Q: An arginine on a helix of the target, an RrF2 family transcriptional regulator from Micrococcaceae, meets two loops of the starting nanobody at once.

The target is: MRIRAFDDLVLRVLMVLNSQNSDTQITTQALAERVATPYNHVSKAITSLRKLGLVDARRGRNGGVRLTEAGQSATVGAVLRALDDREDVPDCRSAKGDCALLPACGLRSALHCAREAFYQELDGVLIR

The nanobody, numbered sequentially along its chain, starts as: QVQLQESGGGLVQAGGSLRLSCAASGRTEEVYRMGWFRQAPGTEREFVAAIGRILGFTYYADSVKGRFTISIDKAKNTVYLQMNSLKPEDTAVYYCAAEEVIDEYDDIYYWGQGTQVTVSS

This is the structural model for those sequences.
Amino acid sequence: MRIRAFDDLVLRVLMVLNSQNSDTQITTQALAERVATPYNHVSKAITSLRKLGLVDARRGRNGGVRLTEAGQSATVGAVLRALDDREDVPDCRSAKGDCALLPACGLRSALHCAREAFYQELDGVLIR
Amino acid sequence: QVQLQESGGGLVQAGGSLRLSCAASGRTEEVYRMGWFRQAPGTEREFVAAIGRILGFTYYADSVKGRFTISIDKAKNTVYLQMNSLKPEDTAVYYCAAEEVIDEYDDIYYWGQGTQVTVSS
Repeated sequence: MRIRAFDDLVLRVLMVLNSQNSDTQITTQALAERVATPYNHVSKAITSLRKLGLVDARRGRNGGVRLTEAGQSATVGAVLRALDDREDVPDCRSAKGDCALLPACGLRSALHCAREAFYQELDGVLIR
Repeated sequence: QVQLQESGGGLVQAGGSLRLSCAASGRTEEVYRMGWFRQAPGTEREFVAAIGRILGFTYYADSVKGRFTISIDKAKNTVYLQMNSLKPEDTAVYYCAAEEVIDEYDDIYYWGQGTQVTVSS
């Protein structure tokens, strides 16, 4: 199983934030430069991290992005699991909603179990 | 487009306990945090507690730490506030709040109508 580009970006943003002093903030623009990624992609990563409760972000000249207490203790497995929005892999439904693989529900269950095993292996890995 | 309905308020003696509930309905998919604020007469609304919907991290005001516990039932989109060791200064209208993330900086806030908690001496 490979890590999606967005999930990799989220982890890289967290690594940059972990390299800062806990009381410092970094702008979204500075983050984008540090991770060598266009601003709009980093903006979306920050939005996702805010939804997870792992970062805070504020506007203004004293604003920026910083880790929350939860963000400081986040693990790779927890973050990747939380970002996983794929319930079915692959999406086998036709434009009309029919799926040729529906009778083979065992494959979907096996893929879910494999994906969970991948996250469980990473549950002990801090983002540093 | 999120509606919040509080319940569980009432009158209780000092040292007693109450449990507040807040059910969220409507378009709740983008709500990332739910919680409680309170307002006593003649004061500004103040933060009490909050919980993240996805990862379950909790946040408390210093004045309630150790006495109040927030929890969430994700299947029911319902947040609970267990209030123990209540003091007269906890008397207030308690408001449920929900936060929806719009982008990297901006949120929309939704508020319930409030439920009265009265703690007598």

How do they fit together?

A: That arginine is R50. The binder's CDR1 and CDR3 gather around it and its neighbour K51, CDR3 also reaches target R59, and CDR2 covers target L52, L54 and A70. All structures and outcomes here are computed rather than measured, with each effect coming from a comparison of predicted interfaces. Each candidate is built on the best design so far, the template, and judged against it.

Q: Binder V101 rests against target R50 and K51, and binder D107 forms a salt bridge with R50. Following V101I and D107E, how does binding compare with the template's?

A: It is predicted to be better, so this candidate becomes the template. Both residues keep their partners. Elsewhere, binder D106 gains a backbone hydrogen bond to R50, while binder Y32 loses contact with R50 and E104 loses its hydrogen bond to target T28. The larger side chains may fit better, but neither swap can be credited alone.

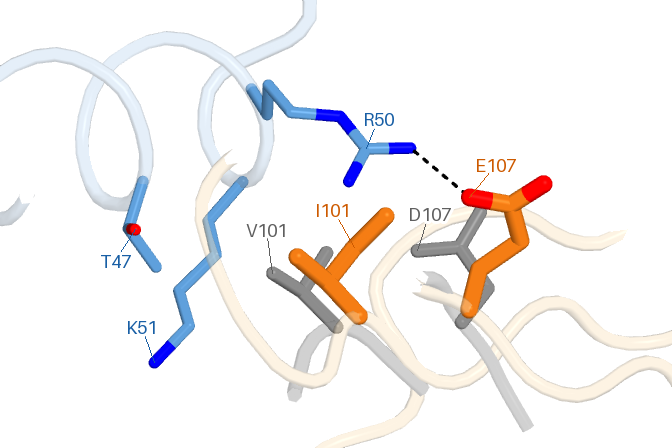
V101I and D107E, with old side chains in gray, new ones in orange, and target T47, R50 and K51 in blue. In every panel, a dashed line is a polar contact in that particular model; the text counts only contacts that most of the models share.

Q: Binder Y32 touches target K51, and binder L55 lies against target L52 and L54. Assume Y32R and L55R are introduced. Is binding predicted to drop?

A: Yes, it is predicted to drop sharply, and the template stays. The binder cannot be placed reliably. Plausibly, one arginine repels K51 and the other brings charge onto a hydrophobic patch.

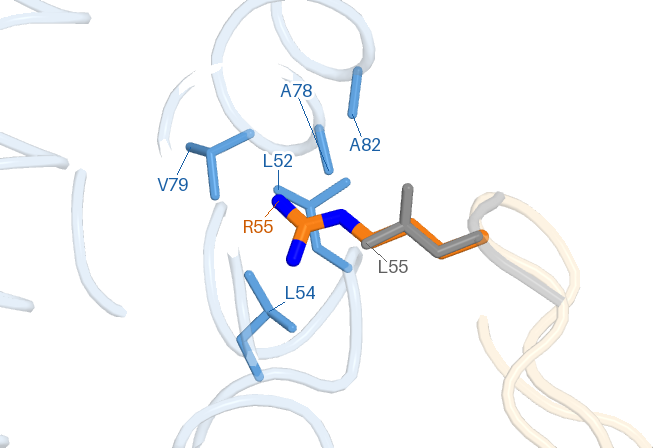
L55R laid onto the template's pose, near target L52, L54 and A82.

Q: Binder E104 hydrogen-bonds to target Y39 and S43 and leans on I46. Is E104S, with Y32F beside target K51, a gain or a loss?

A: Seemingly a large loss in predicted binding, with no dependable arrangement to inspect. Serine may be too short to reach those partners, though the lost tyrosine hydroxyl could also matter.

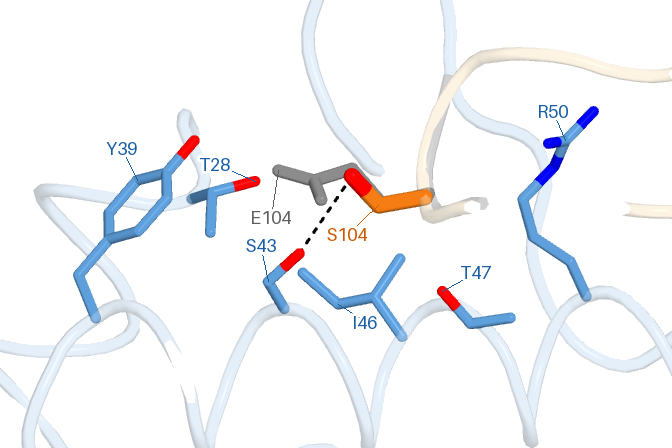
E104S with target Y39, S43 and I46.

Q: Binder I54 contacts target L52, and binder D103 makes a backbone hydrogen bond to target R50. What verdict would you give I54T with D103Y?

A: Very unfavourable; predicted binding falls steeply, and the binder's position is uncertain. Threonine may weaken the hydrophobic contact, or tyrosine may disturb CDR3 by trading charge for bulk.

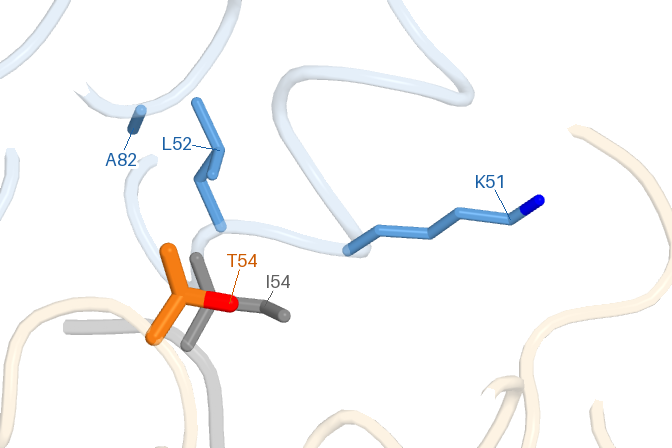
I54T with target K51, L52 and A82.

Q: Binder Y32 still rests on target K51. Tell me plainly whether Y32D helps or harms.

A: It helps predicted binding and is carried forward. D32 keeps the contact and forms a salt bridge with K51, while binder E30 loses its own. Binder I101 gains a backbone hydrogen bond to K51, E104 regains target T28, and D106 loses its backbone bond to R50. A smaller polar residue may suit this spot, though these contacts do not establish that charge is the cause.

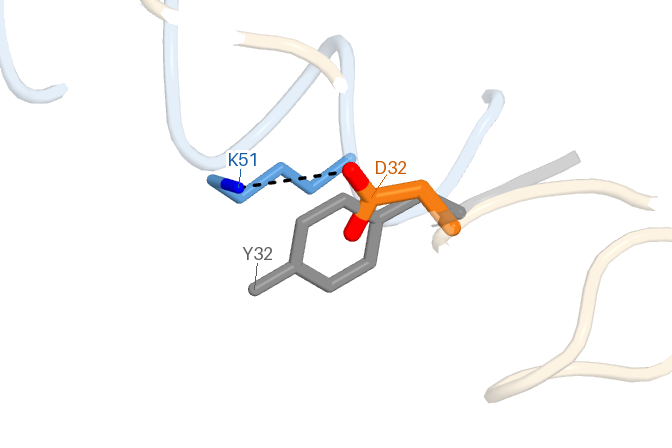
Y32D beside target K51.

Q: Binder I102 only grazes target T47, while binder E107 pairs with target R50. How does a candidate with I102S and E107Y compare with the template?

A: It is expected to bind far worse, and no trustworthy placement emerges. Losing the salt bridge is a likely cost, and I102 might also support the loop's shape.

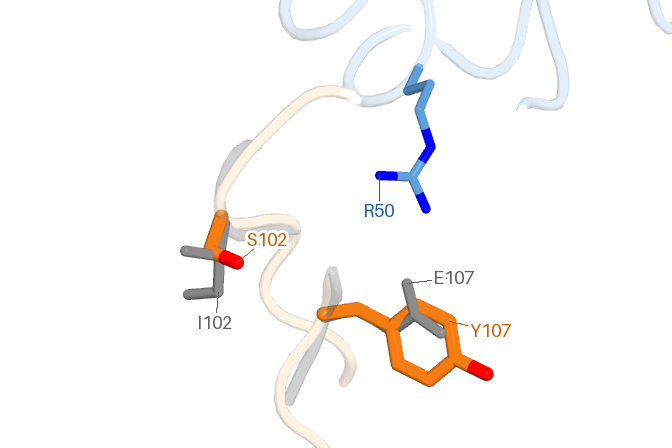
E107Y and I102S with target R50.

Q: Binder L55 contacts target L52 and L54, and binder E104 now hydrogen-bonds to target T28, Y39 and S43. With L55V and E104I, is binding predicted to drop?

A: Yes, it is predicted to drop. V55 keeps L52 but loses L54. I104 retains the packing and backbone bonds but loses the side-chain hydrogen bonds. Either loss could be responsible, despite a new contact between binder I54 and target R86.

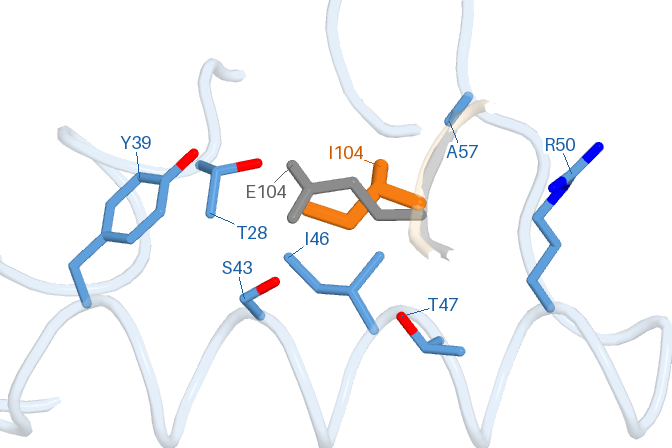
E104I with target T28, Y39, S43 and I46.

Q: Binder D32 has its salt bridge with target K51. Is D32N a gain or a loss?

A: Seemingly neither; the prediction is a wash, and the template keeps D32. N32 still touches K51, but the salt bridge goes, as does binder I101's backbone bond to K51. This suggests that being small and polar matters more here than being charged.

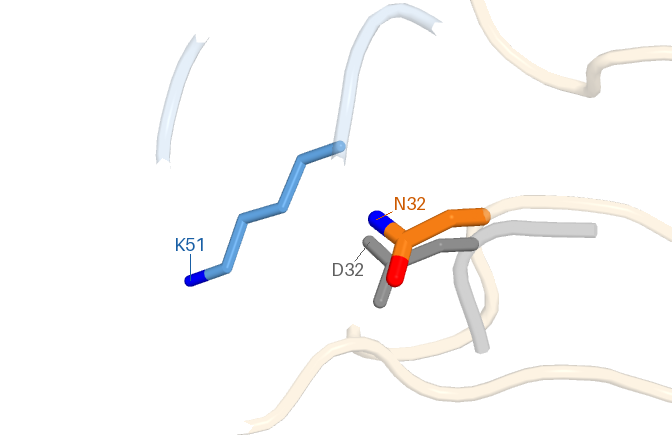
D32N beside target K51.

Q: What is the verdict on E104F alone, at the binder position bonded to target T28, Y39 and S43?

A: Strongly unfavourable; computed binding goes far down. The ring contacts target T28, I46, A57 and V65, and the backbone bonds to T47 and R50 remain. Hydrophobic contact apparently cannot replace the side-chain hydrogen bonds.

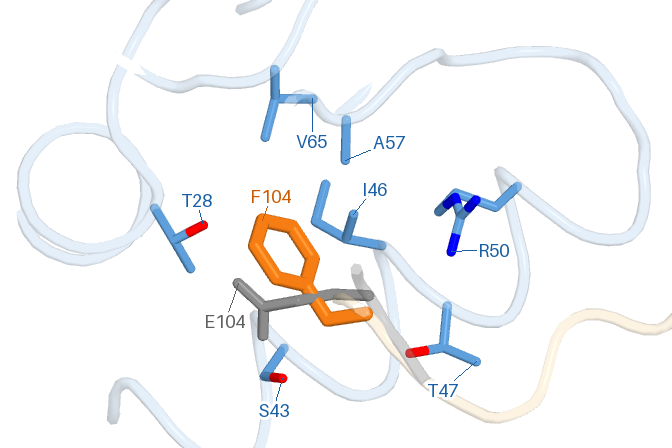
E104F with target T28, I46, A57 and V65.

Q: Binder E104 has those same partners, and binder D106 forms a salt bridge with target R59. Do E104N and D106Q together help or harm?

A: They harm predicted binding. N104 hydrogen-bonds to target S43 and T47 but misses T28 and Y39, probably because it is shorter. Q106 loses the salt bridge and only brushes target R50, so either swap may contribute.

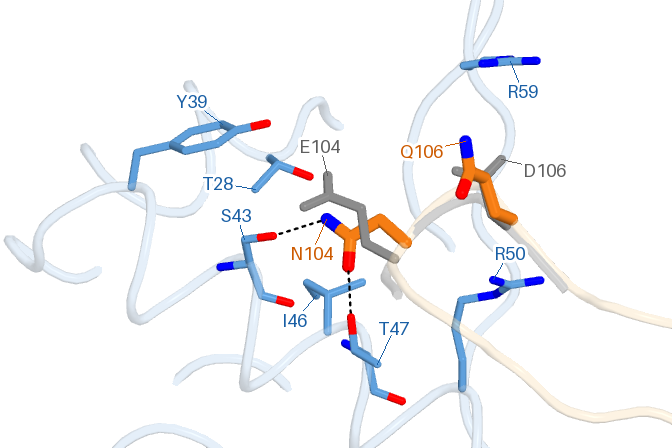
E104N and D106Q with target S43, T47, R50 and R59.

Q: Binder F57 lies against target L54 and A70. Following F57I, plus E104Q among target T28, Y39 and S43, how does the candidate compare?

A: It is predicted to bind better, and both swaps join the template. I57 touches target G53 and A70, and Q104 keeps the hydrogen bonds. Glutamine has glutamate's reach, so length and polarity seem to matter more than charge, but which swap brings the gain is unresolved.

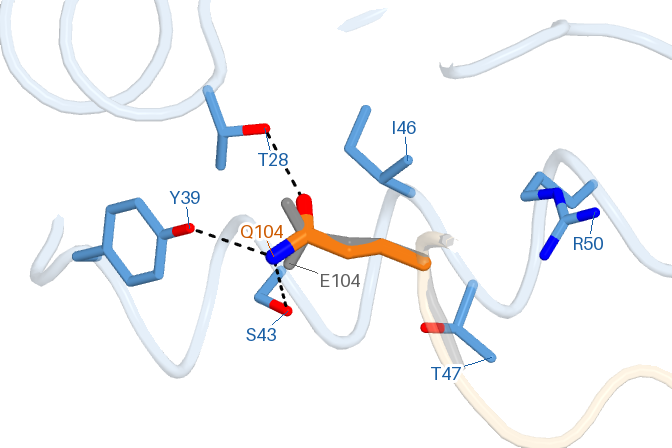
E104Q with target T28, Y39 and S43.

Q: Binder L55 now contacts target L52, L54 and A82, and binder Y105 lies along target A57, R58 and R59. Assuming L55S and Y105R, is binding predicted to drop?

A: Yes, the predicted drop is large. S55 hardly reaches L52, R105 only skims R50, A57 and R59, and binder I54 loses L52 too. Both patches probably need nonpolar surface, and the target's arginines may repel R105.

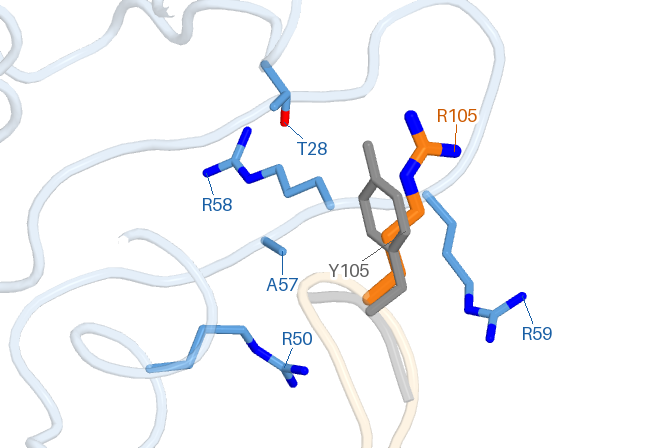
Y105R with target R50, A57, R58 and R59.

Q: With binder Y105 on that same stretch and D106 paired with target R59, is Y105F plus D106S a gain or a loss?

A: Neither, by the prediction, so the template stands. F105 keeps the ring's contacts, suggesting that the hydroxyl is dispensable. S106 loses the salt bridge but makes a backbone hydrogen bond to target R50, which may compensate.

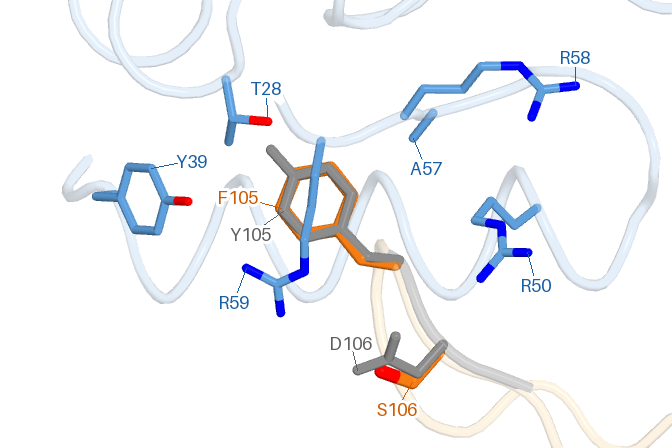
Y105F and D106S with target R50, A57, R58 and R59.

Q: Binder E107 forms a salt bridge with target R50. What verdict does E107W get?

A: Unfavourable; modelled binding goes down. Tryptophan makes only glancing contact with R50, although binder D106 gains a backbone bond there. The arginine seems to prefer an acidic partner to a bulky ring.

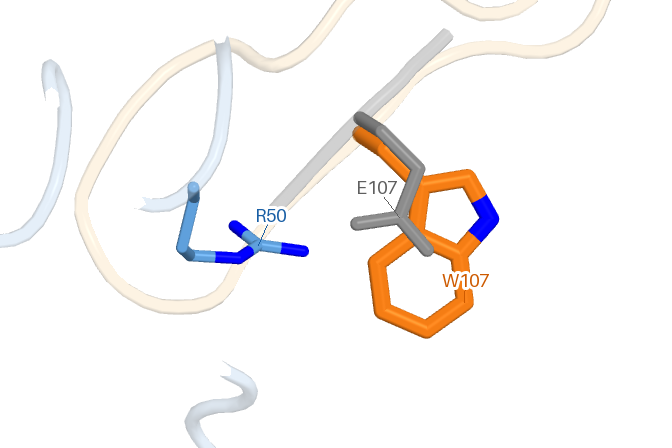
E107W beside target R50.

Q: Binder I101 sits against target R50 and K51, and binder Y105 against target A57, R58 and R59. Plainly, do I101V and Y105F help or harm?

A: Neither, really; predicted binding is level and the template is unchanged. Both residues keep their contacts, including the backbone bond to K51, so the extra carbon and the hydroxyl appear to add little.

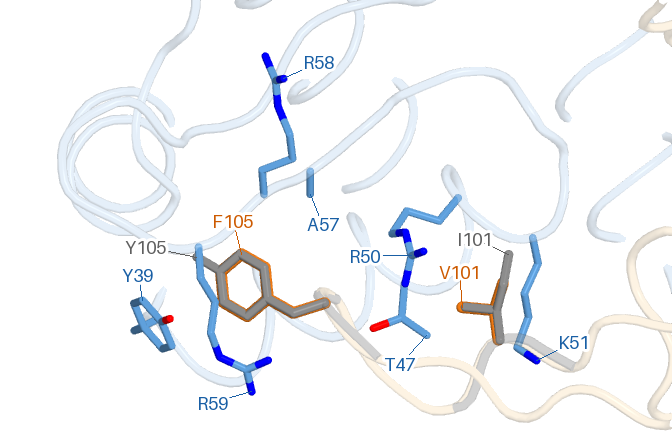
Y105F and I101V with target R50, K51, A57, R58 and R59.

Q: Which design comes out best overall?

A: The one carrying Y32D, F57I, V101I, E104Q and D107E. It is predicted to bind far better than the start, with a confidently modelled interface.

Its sequence is: QVQLQESGGGLVQAGGSLRLSCAASGRTEEVDRMGWFRQAPGTEREFVAAIGRILGITYYADSVKGRFTISIDKAKNTVYLQMNSLKPEDTAVYYCAAEEIIDQYDEIYYWGQGTQVTVSS

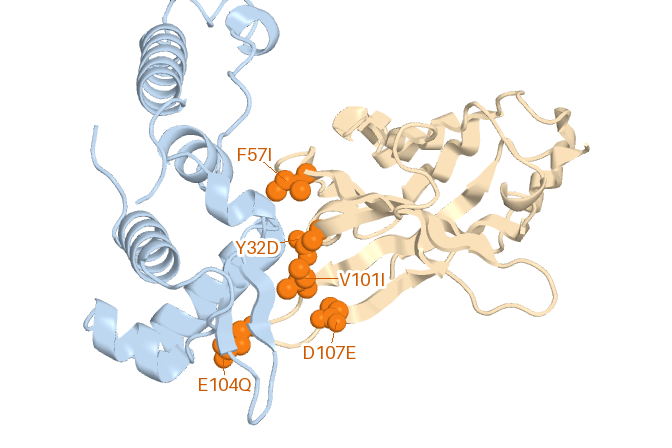
The whole final complex, with the target pale blue, the binder pale orange and side chains that differ from the start as orange spheres.

Q: What does this target want from a binder?

A: In CDR3, the predictions favour a long polar side chain, glutamine or glutamate, at binder position 104 to reach target T28, Y39 and S43. They also favour an acid at 107 for target R50, valine or isoleucine at 101 against R50 and K51, and an aromatic ring at 105 along target A57 to R59. In CDR1, they prefer a small polar residue at 32 beside K51, and in CDR2, hydrophobic residues at 54, 55 and 57 over the patch around target L52, L54 and A70. The salt bridges from binder 32 and 106 appear replaceable.

The clearest things to avoid are phenylalanine at 104 and tryptophan at 107. The predictions also disfavour shorter side chains at 104, polar residues on the CDR2 patch and arginines facing the target's positive charges, though that evidence comes only from paired swaps.